Biochemist: How does an antibody grip a surface where acidic side chains and exposed backbone, both well served by water, lie among hydrophobic patches? That is the problem posed by this site on a bacterial ATP-binding protein.

The target sequence is: MGMAANEIERRILKALPDAIVEIRDLAGDGDHYAATVTSEAFRGKTRVQQHQMVNAAFGEDMGTVLHSLALQTKAPD

The starting antibody Fv is: VH: QVQLVQSGAEVKKPGASVKVSCKASGYTFTTFRLNWVRQAPGQGLEWMGEIKPVLGFTYYDEKFQGRVTMTRDTSISTAYMELSRLRSDDTAVYYCARADKPFTRSLAYWGQGTTVTVSS VL: DIQMTQSPSFLSASVGDRVTITCRASQSIYRYLAWYQQKPEKAPKRLIYKANTLQSGVPSRFSGSGSGTEFTLTISSLQPEDFATYYCQQGFILLLTFGQGTKLEIK

In silico complex, binder last:
Amino acid sequence: MGMAANEIERRILKALPDAIVEIRDLAGDGDHYAATVTSEAFRGKTRVQQHQMVNAAFGEDMGTVLHSLALQTKAPD
Amino acid sequence: QVQLVQSGAEVKKPGASVKVSCKASGYTFTTFRLNWVRQAPGQGLEWMGEIKPVLGFTYYDEKFQGRVTMTRDTSISTAYMELSRLRSDDTAVYYCARADKPFTRSLAYWGQGTTVTVSS
Amino acid sequence: DIQMTQSPSFLSASVGDRVTITCRASQSIYRYLAWYQQKPEKAPKRLIYKANTLQSGVPSRFSGSGSGTEFTLTISSLQPEDFATYYCQQGFILLLTFGQGTKLEIK
Repeated sequence: MGMAANEIERRILKALPDAIVEIRDLAGDGDHYAATVTSEAFRGKTRVQQHQMVNAAFGEDMGTVLHSLALQTKAPD
Repeated sequence: QVQLVQSGAEVKKPGASVKVSCKASGYTFTTFRLNWVRQAPGQGLEWMGEIKPVLGFTYYDEKFQGRVTMTRDTSISTAYMELSRLRSDDTAVYYCARADKPFTRSLAYWGQGTTVTVSS
Repeated sequence: DIQMTQSPSFLSASVGDRVTITCRASQSIYRYLAWYQQKPEKAPKRLIYKANTLQSGVPSRFSGSGSGTEFTLTISSLQPEDFATYYCQQGFILLLTFGQGTKLEIK
């Protein structure tokens, strides 16, 4: 049983309050998601740093409750 | 072409609930956030929360935590805001408003407003 | 929360005047600032978004400027239909917040 898409978005927004989040359920299975996350906090950061900032929103739930989250991150504009 | 048409005025007693509807037309309902904003008589604008219709994801101002529920019915392109345990200071005009683009938080289109009066 | 403070709260002016209204954010909101016009008994109407982008159909006498924490709305030559209440709004983070409003009255 995976994390619901709305909880994924809620956690990202808690960590990155300015984020615009677009989530897709890749397999329709509630377990494999893709998210595009846009935030001013990503400006000047490497892709690895940006992904780490998003992944931190999930802590220990990454790999247990949230099985798979493919990320695309960018600064606005 | 974009229209947001809200339900009619309501008069309620303290402790009751009100549910305001907002029927959208002229665009793909599921692709834009809808927001609820209220305005007490003679006062400014107060944001209450938003809903993303495709998944029903909501985010509320903590001021209304536990009293507000925002929902939608995508089959009829309609959003709802329900406010419970009403108080006299909930007397206001309630607006639904659509975000301009999926990635912005400014409010391009507004409903006509629904007056809710709470009086004993 | 980001607090938005407008100045002035009330403004009296004549047709033809140049009018400026300022809005200050309690922290940087970059350019994520919108301006709204509201007439009595009517819903607000967005005039400007992203600090300086004019909404389609809004007269060119309206303009916006600023970024970060300080913003202005300017009406270059006031018309009779411009007497209204004006609000700024930050769209950078949830919760969305509005300024307290500026009521523009005929002198």

Structural biologist: It has to cover the hydrophobic patches while offering partners to the polar groups it buries. All the structures and binding effects here are computed, not measured. Numbering runs sequentially along each chain, rather than by an antibody scheme.

Biochemist: Take heavy Arg105 to Gln, in CDR-H3. The arginine hydrogen-bonds to the backbone of target Asp18 and Ala19 and rests against target Ile20.

Structural biologist: Predicted binding is greatly reduced, and the candidate has no reliable bound arrangement. Glutamine is shorter and neutral, so it probably cannot replace the guanidinium group's hold on that loop. The starting design remains the parent sequence.

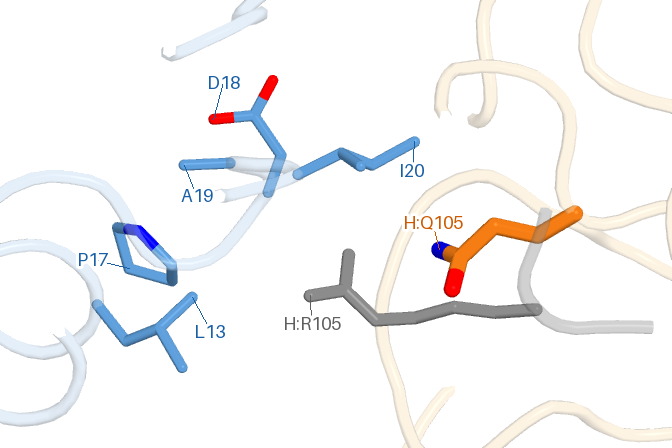
Heavy Arg105 to Gln near target Asp18, Ala19 and Ile20, with the old side chain gray, the new one orange and target residues blue. Each close-up shows one of several predicted models, with close polar atoms joined by dashes; only those that persist from model to model count as bonds in the text.

Biochemist: In the same loop, heavy Phe103 lies against target Ile20, a strand residue. What about Phe103 to Val?

Structural biologist: Predicted binding is improved, and this becomes the parent sequence. Valine only grazes target Ile20 and Glu22, but heavy Tyr59 now meets target Leu13. Removing the bulky ring may let the rest of the antibody settle better.

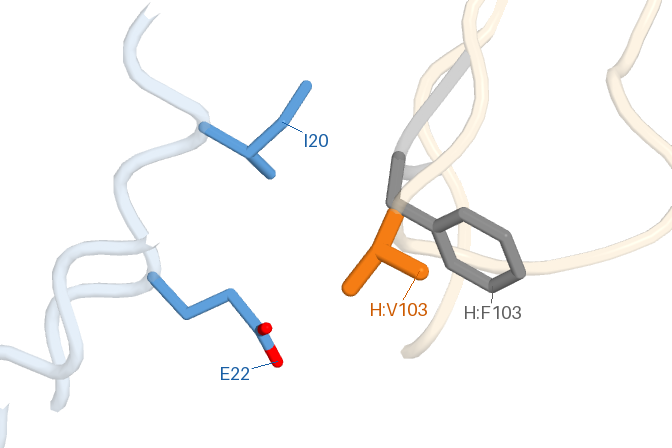
Heavy Phe103 to Val, with target Ile20 and Glu22.

Biochemist: With that valine present, try heavy Arg105 to Ala. The arginine still engages target Asp18, Ala19 and Ile20.

Structural biologist: The candidate is far inferior by the score, and its placement on the target is uncertain. A methyl group cannot make those hydrogen bonds. Together with glutamine, this suggests a need for arginine's reach, charge or donors.

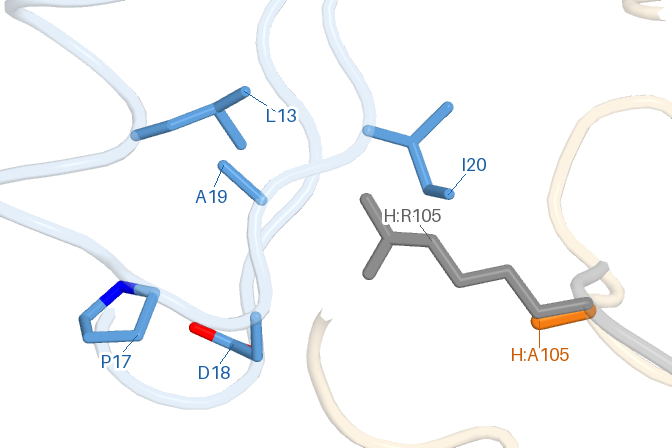
Heavy Arg105 to Ala, overlaid on the parent's pose, near target Asp18, Ala19 and Ile20.

Biochemist: Light Ile93, in CDR-L3, touches the target loop at Pro17 and Asp18. How does Ile93 to Lys fare?

Structural biologist: Predicted binding is essentially unchanged, so isoleucine stays. Lysine keeps both contacts, while light Leu94 gains packing with target Leu13 and a backbone hydrogen bond to target Pro17. No salt bridge appears, which may be why the charge brings no benefit.

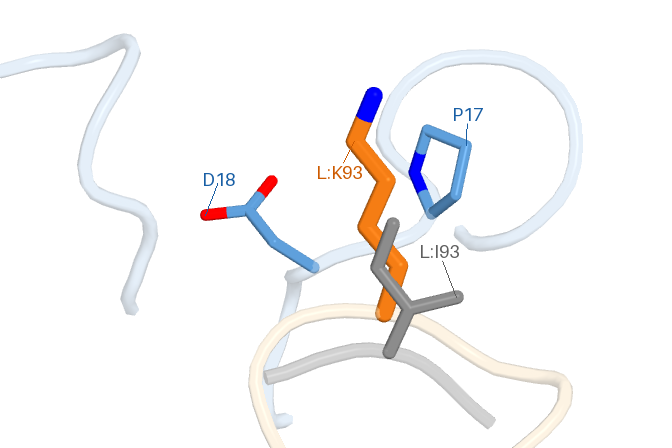
Light Ile93 to Lys, with target Pro17 and Asp18.

Biochemist: Its neighbour, light Leu94, only brushes target Leu13 and Pro17. What does Leu94 to Phe do?

Structural biologist: It leaves predicted binding about the same and is not kept. The ring packs against both residues, and its backbone hydrogen-bonds to that of target Pro17. Heavy Arg105 loses contact with target Ile20, however, so gains and losses may cancel.

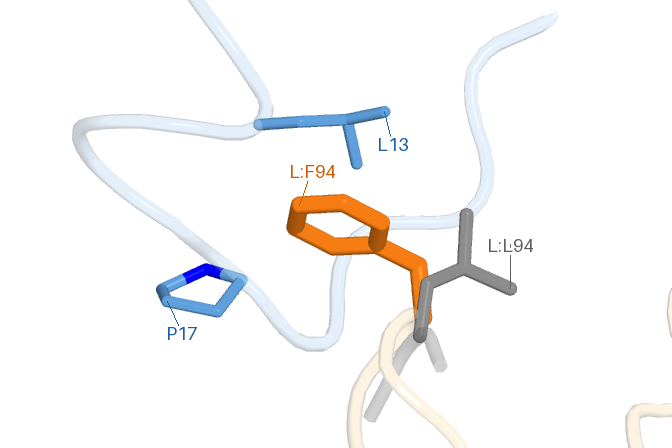
Light Leu94 to Phe, with target Leu13 and Pro17.

Biochemist: And heavy Pro102 to Gly, in CDR-H3? The proline hardly reaches target Ile20.

Structural biologist: This candidate is superior by the score, so Gly102 joins Val103 in the parent sequence. Glycine makes just as little contact, but heavy Val103 now packs against target Thr38 and Pro76. Releasing proline's backbone constraint plausibly lets the loop seat that valine.

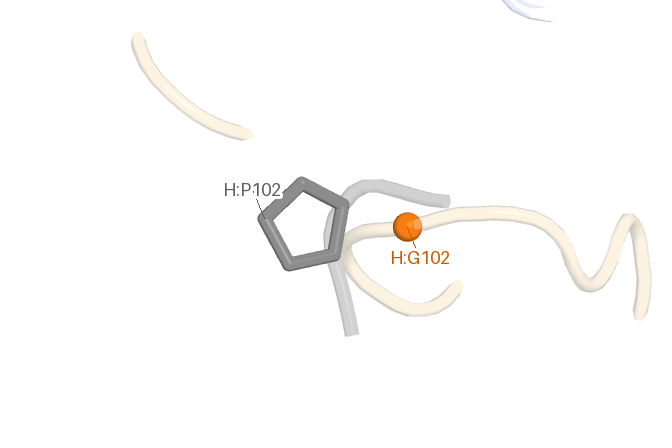
Heavy Pro102 to Gly, with no target residue close enough to be drawn.

Biochemist: Consider light Ile93 to Leu, again at the contact with target Pro17 and Asp18.

Structural biologist: Predicted binding is sharply reduced, although leucine touches the same pair. Along the target helix, heavy Phe57 trades Arg10 and Leu13 for Ala5, and heavy Tyr59 engages Glu9. The contacts do not explain so large a loss, especially since lysine is tolerated here.

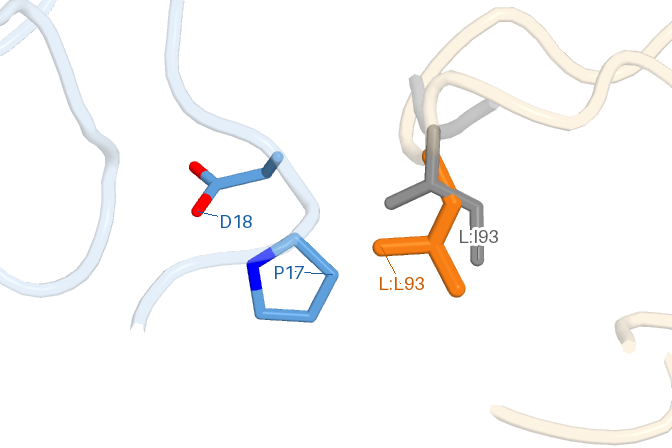
Light Ile93 to Leu, with target Pro17 and Asp18.

Biochemist: Heavy Lys52, in CDR-H2, lies against target Glu9, forms a salt bridge with it and hydrogen-bonds to the backbone of target Val21. What about Lys52 to Ser?

Structural biologist: That is far inferior by the score. Serine makes no lasting target contact, and light Tyr32 newly touching target Pro76 does not compensate. Serine is presumably too short to link the target's helix and strand, and it offers the glutamate no countercharge.

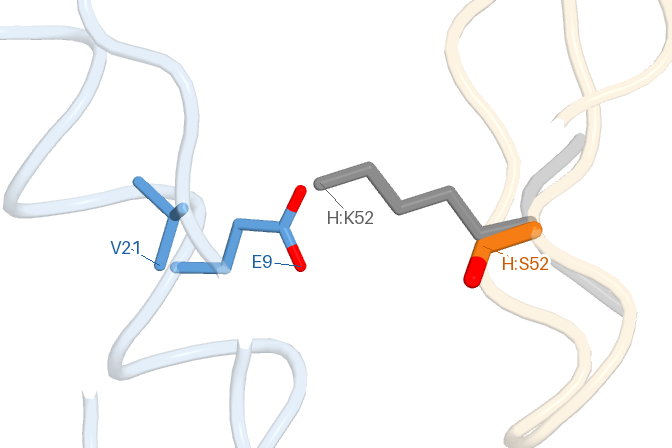
Heavy Lys52 to Ser, with target Glu9 and Val21.

Biochemist: In the parent sequence, light Arg31 of CDR-L1 hydrogen-bonds to the backbone of target Asp77. What follows from Arg31 to Lys?

Structural biologist: Predicted binding is effectively unchanged, and arginine stays. Lysine makes the same bond, so either positive donor seems adequate.

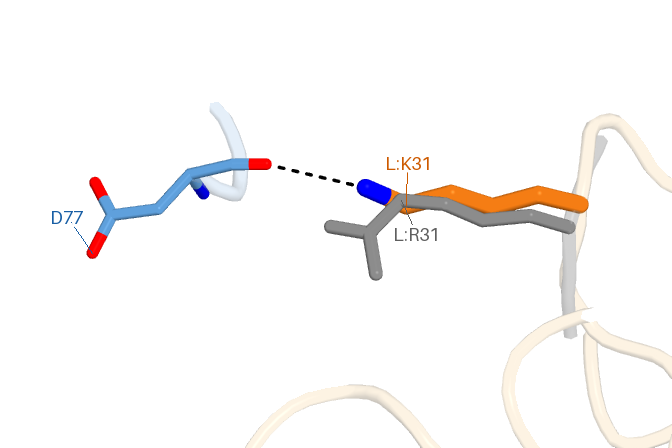
Light Arg31 to Lys, with target Asp77.

Biochemist: Heavy Phe57, in CDR-H2, covers the target helix at Asn6, Glu9, Arg10 and Leu13. How about Phe57 to His?

Structural biologist: Predicted binding is reduced. Histidine touches target Ala5 and Asn6 and hydrogen-bonds to target Glu9. That bond apparently does not repay the loss of a larger, more hydrophobic ring.

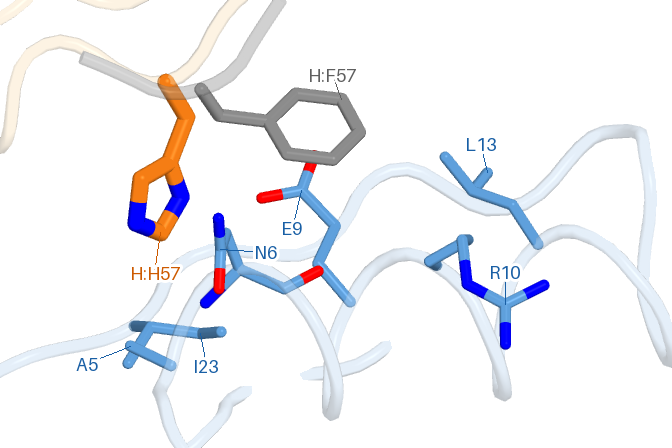
Heavy Phe57 to His, near target Ala5, Asn6, Glu9, Arg10 and Leu13.

Biochemist: What of heavy Lys52 to Tyr, replacing the link between target Glu9 and Val21?

Structural biologist: By the score, it is much inferior. Tyrosine instead contacts target Glu22 and bonds to the backbone of target Ile23. Heavy Arg33 takes over lysine's partners, but heavy Glu50 now sits close to target Glu9, and heavy Val103 leaves target Ile20. Repulsion between the acids may add to the cost of losing lysine.

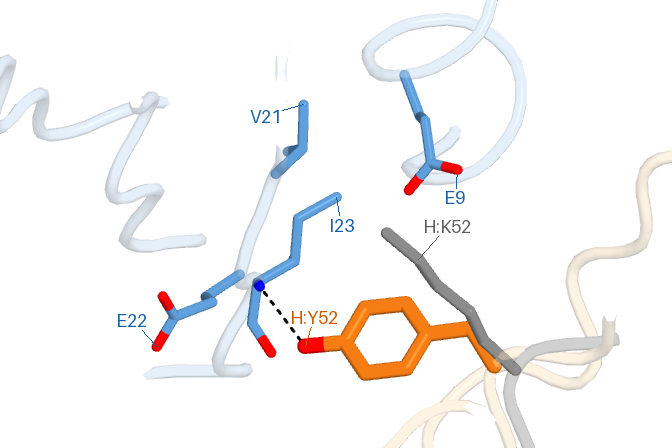
Heavy Lys52 to Tyr, with target Glu9, Val21, Glu22 and Ile23.

Biochemist: Light Phe92, in CDR-L3, rests on target Asp18 and Glu40. What happens with Phe92 to Leu?

Structural biologist: Predicted binding is reduced. Leucine keeps target Asp18 but loses Glu40, probably because it lacks the ring's span.

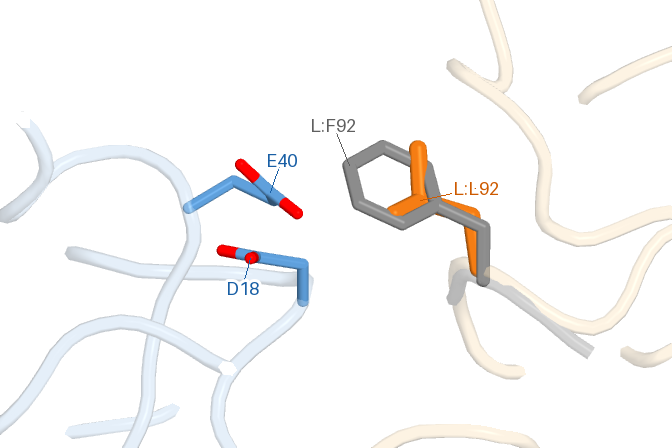
Light Phe92 to Leu, with target Asp18 and Glu40.

Biochemist: Light Tyr30, in CDR-L1, also leans on target Glu40. And Tyr30 to Phe?

Structural biologist: The candidate is about level by the score, so tyrosine stays. Phenylalanine preserves the contact, suggesting that the hydroxyl contributes little.

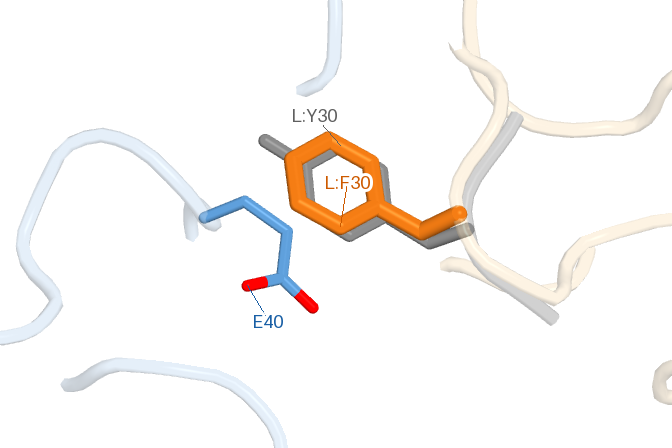
Light Tyr30 to Phe, with target Glu40.

Biochemist: Take heavy Phe57 to Arg, where the ring covers target Asn6, Glu9, Arg10 and Leu13.

Structural biologist: Predicted binding is greatly reduced. Arginine touches target Asn6 and Glu9, forms a salt bridge with the latter and bonds to the backbone of target Val21. Heavy Lys52 already serves those polar partners in the parent sequence, so the mutation may sacrifice hydrophobic cover for a redundant charge.

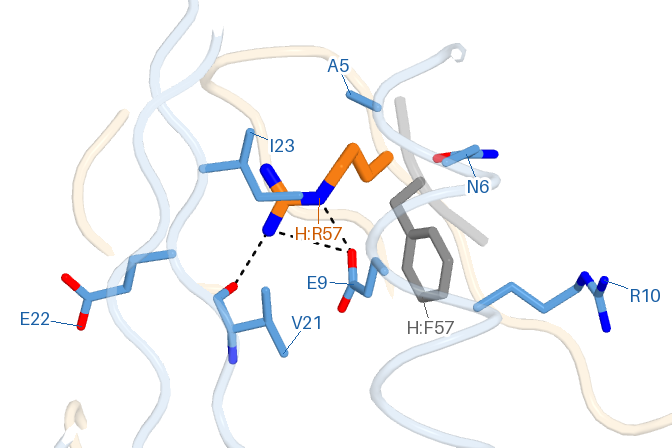
Heavy Phe57 to Arg, near target Asn6, Glu9, Arg10 and Val21.

Biochemist: What about light Tyr30 to Asn, at that contact with target Glu40?

Structural biologist: Predicted binding is roughly unchanged, and the parent sequence stands. Asparagine still touches the glutamate, so a ring seems unnecessary. Elsewhere, heavy Tyr59 bonds to target Glu9 and light Arg31 approaches the like-charged target Arg43, with no clear net effect.

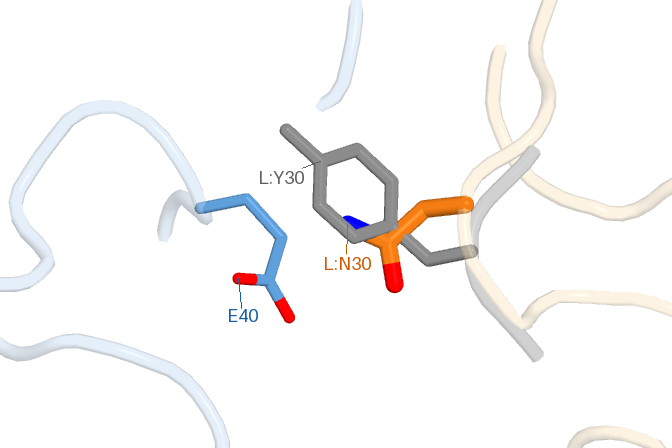
Light Tyr30 to Asn, with target Glu40.

Biochemist: Heavy Gly102 only skims target Ile20. How does Gly102 to Trp compare?

Structural biologist: It is inferior by the score. Tryptophan reaches target Glu22, but heavy Val103 loses target Ile20. Since glycine outranks both proline and tryptophan, small size or flexibility seems more useful here than direct contact.

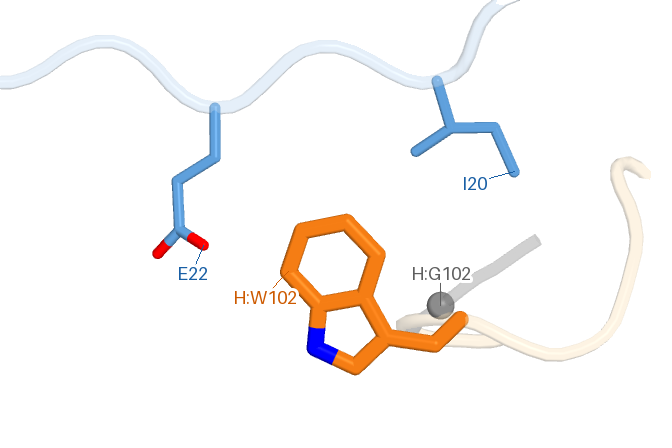
Heavy Gly102 to Trp, with target Ile20 and Glu22.

Biochemist: And light Phe92 to Ile, where the ring spans target Asp18 and Glu40?

Structural biologist: Predicted binding is reduced. Like leucine, isoleucine retains only target Asp18, supporting the idea that hydrophobicity without the ring's reach is insufficient.

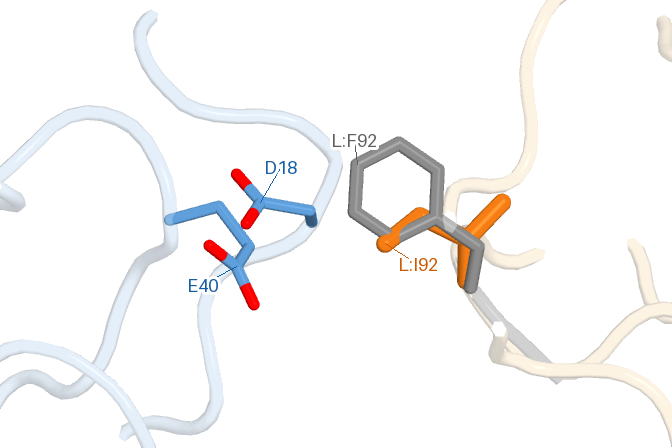
Light Phe92 to Ile, with target Asp18 and Glu40.

Biochemist: In the present parent sequence, light Leu94 just brushes target Pro17. What does Leu94 to Trp do?

Structural biologist: Predicted binding is improved, and the mutation is kept. Tryptophan packs against target Leu13 and Pro17, with a backbone-to-backbone hydrogen bond to the proline. Heavy Tyr59 bonds to target Glu9, while heavy Arg105 loses target Ile20. The larger ring may cover this patch better than phenylalanine, though that candidate has the same partners and a different parent sequence.

Heavy Phe57 also trades target Arg10 and Leu13 for Ala5. That shift appears in level and inferior candidates too, so it cannot by itself explain an outcome.

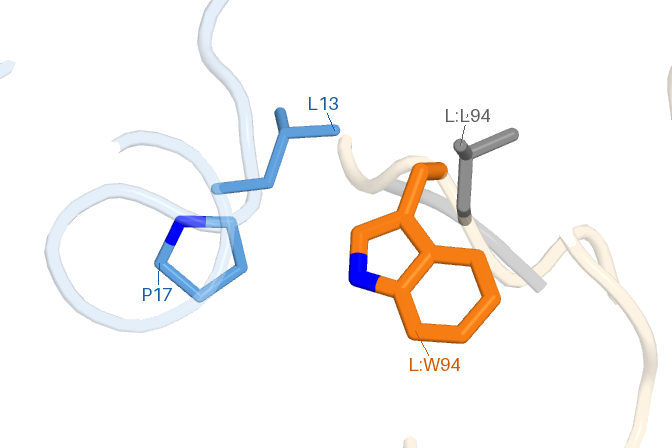
Light Leu94 to Trp, with target Leu13 and Pro17.

Biochemist: Which candidate ranks highest overall?

Structural biologist: The one combining heavy Phe103 to Val, heavy Pro102 to Gly and light Leu94 to Trp. It is far superior to the start by the score, and its interface is confidently predicted.

Its sequence is: VH: QVQLVQSGAEVKKPGASVKVSCKASGYTFTTFRLNWVRQAPGQGLEWMGEIKPVLGFTYYDEKFQGRVTMTRDTSISTAYMELSRLRSDDTAVYYCARADKGVTRSLAYWGQGTTVTVSS VL: DIQMTQSPSFLSASVGDRVTITCRASQSIYRYLAWYQQKPEKAPKRLIYKANTLQSGVPSRFSGSGSGTEFTLTISSLQPEDFATYYCQQGFIWLLTFGQGTKLEIK

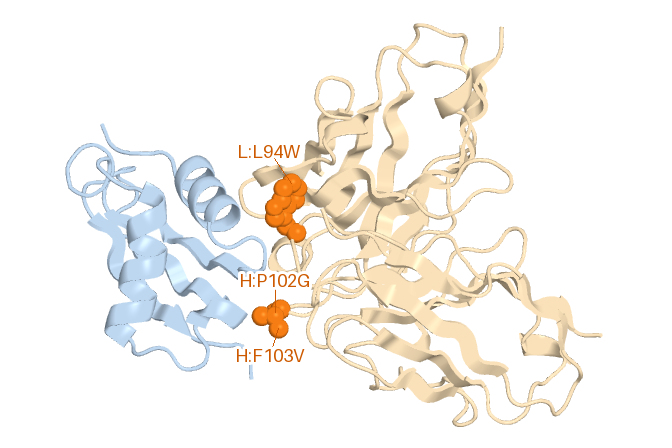
The final complex, with the target pale blue, the antibody pale orange and side chains that differ from the start as orange spheres.

Biochemist: So what does this target want from a binder?

Structural biologist: The predictions favor long, positive side chains as anchors: heavy Lys52 for target Glu9 and the Val21 backbone, and heavy Arg105 for the backbone of target Asp18 and Ala19. Around them they favor aromatic cover, with heavy Phe57 on the target helix, light Phe92 across target Asp18 and Glu40, and light Trp94 over target Leu13 and Pro17. In CDR-H3 they prefer a flexible Gly102 beside a compact Val103, which meets target Ile20, Thr38 and Pro76.

Light positions 30 and 31 tolerate the substitutions considered, while light 93 accepts isoleucine or lysine but not leucine. The predictions argue against replacing either anchor, putting large rings at heavy 102 or 103, or making light 92 aliphatic. They also disfavor exchanging heavy Phe57 for a polar residue, even one that gains a hydrogen bond or salt bridge.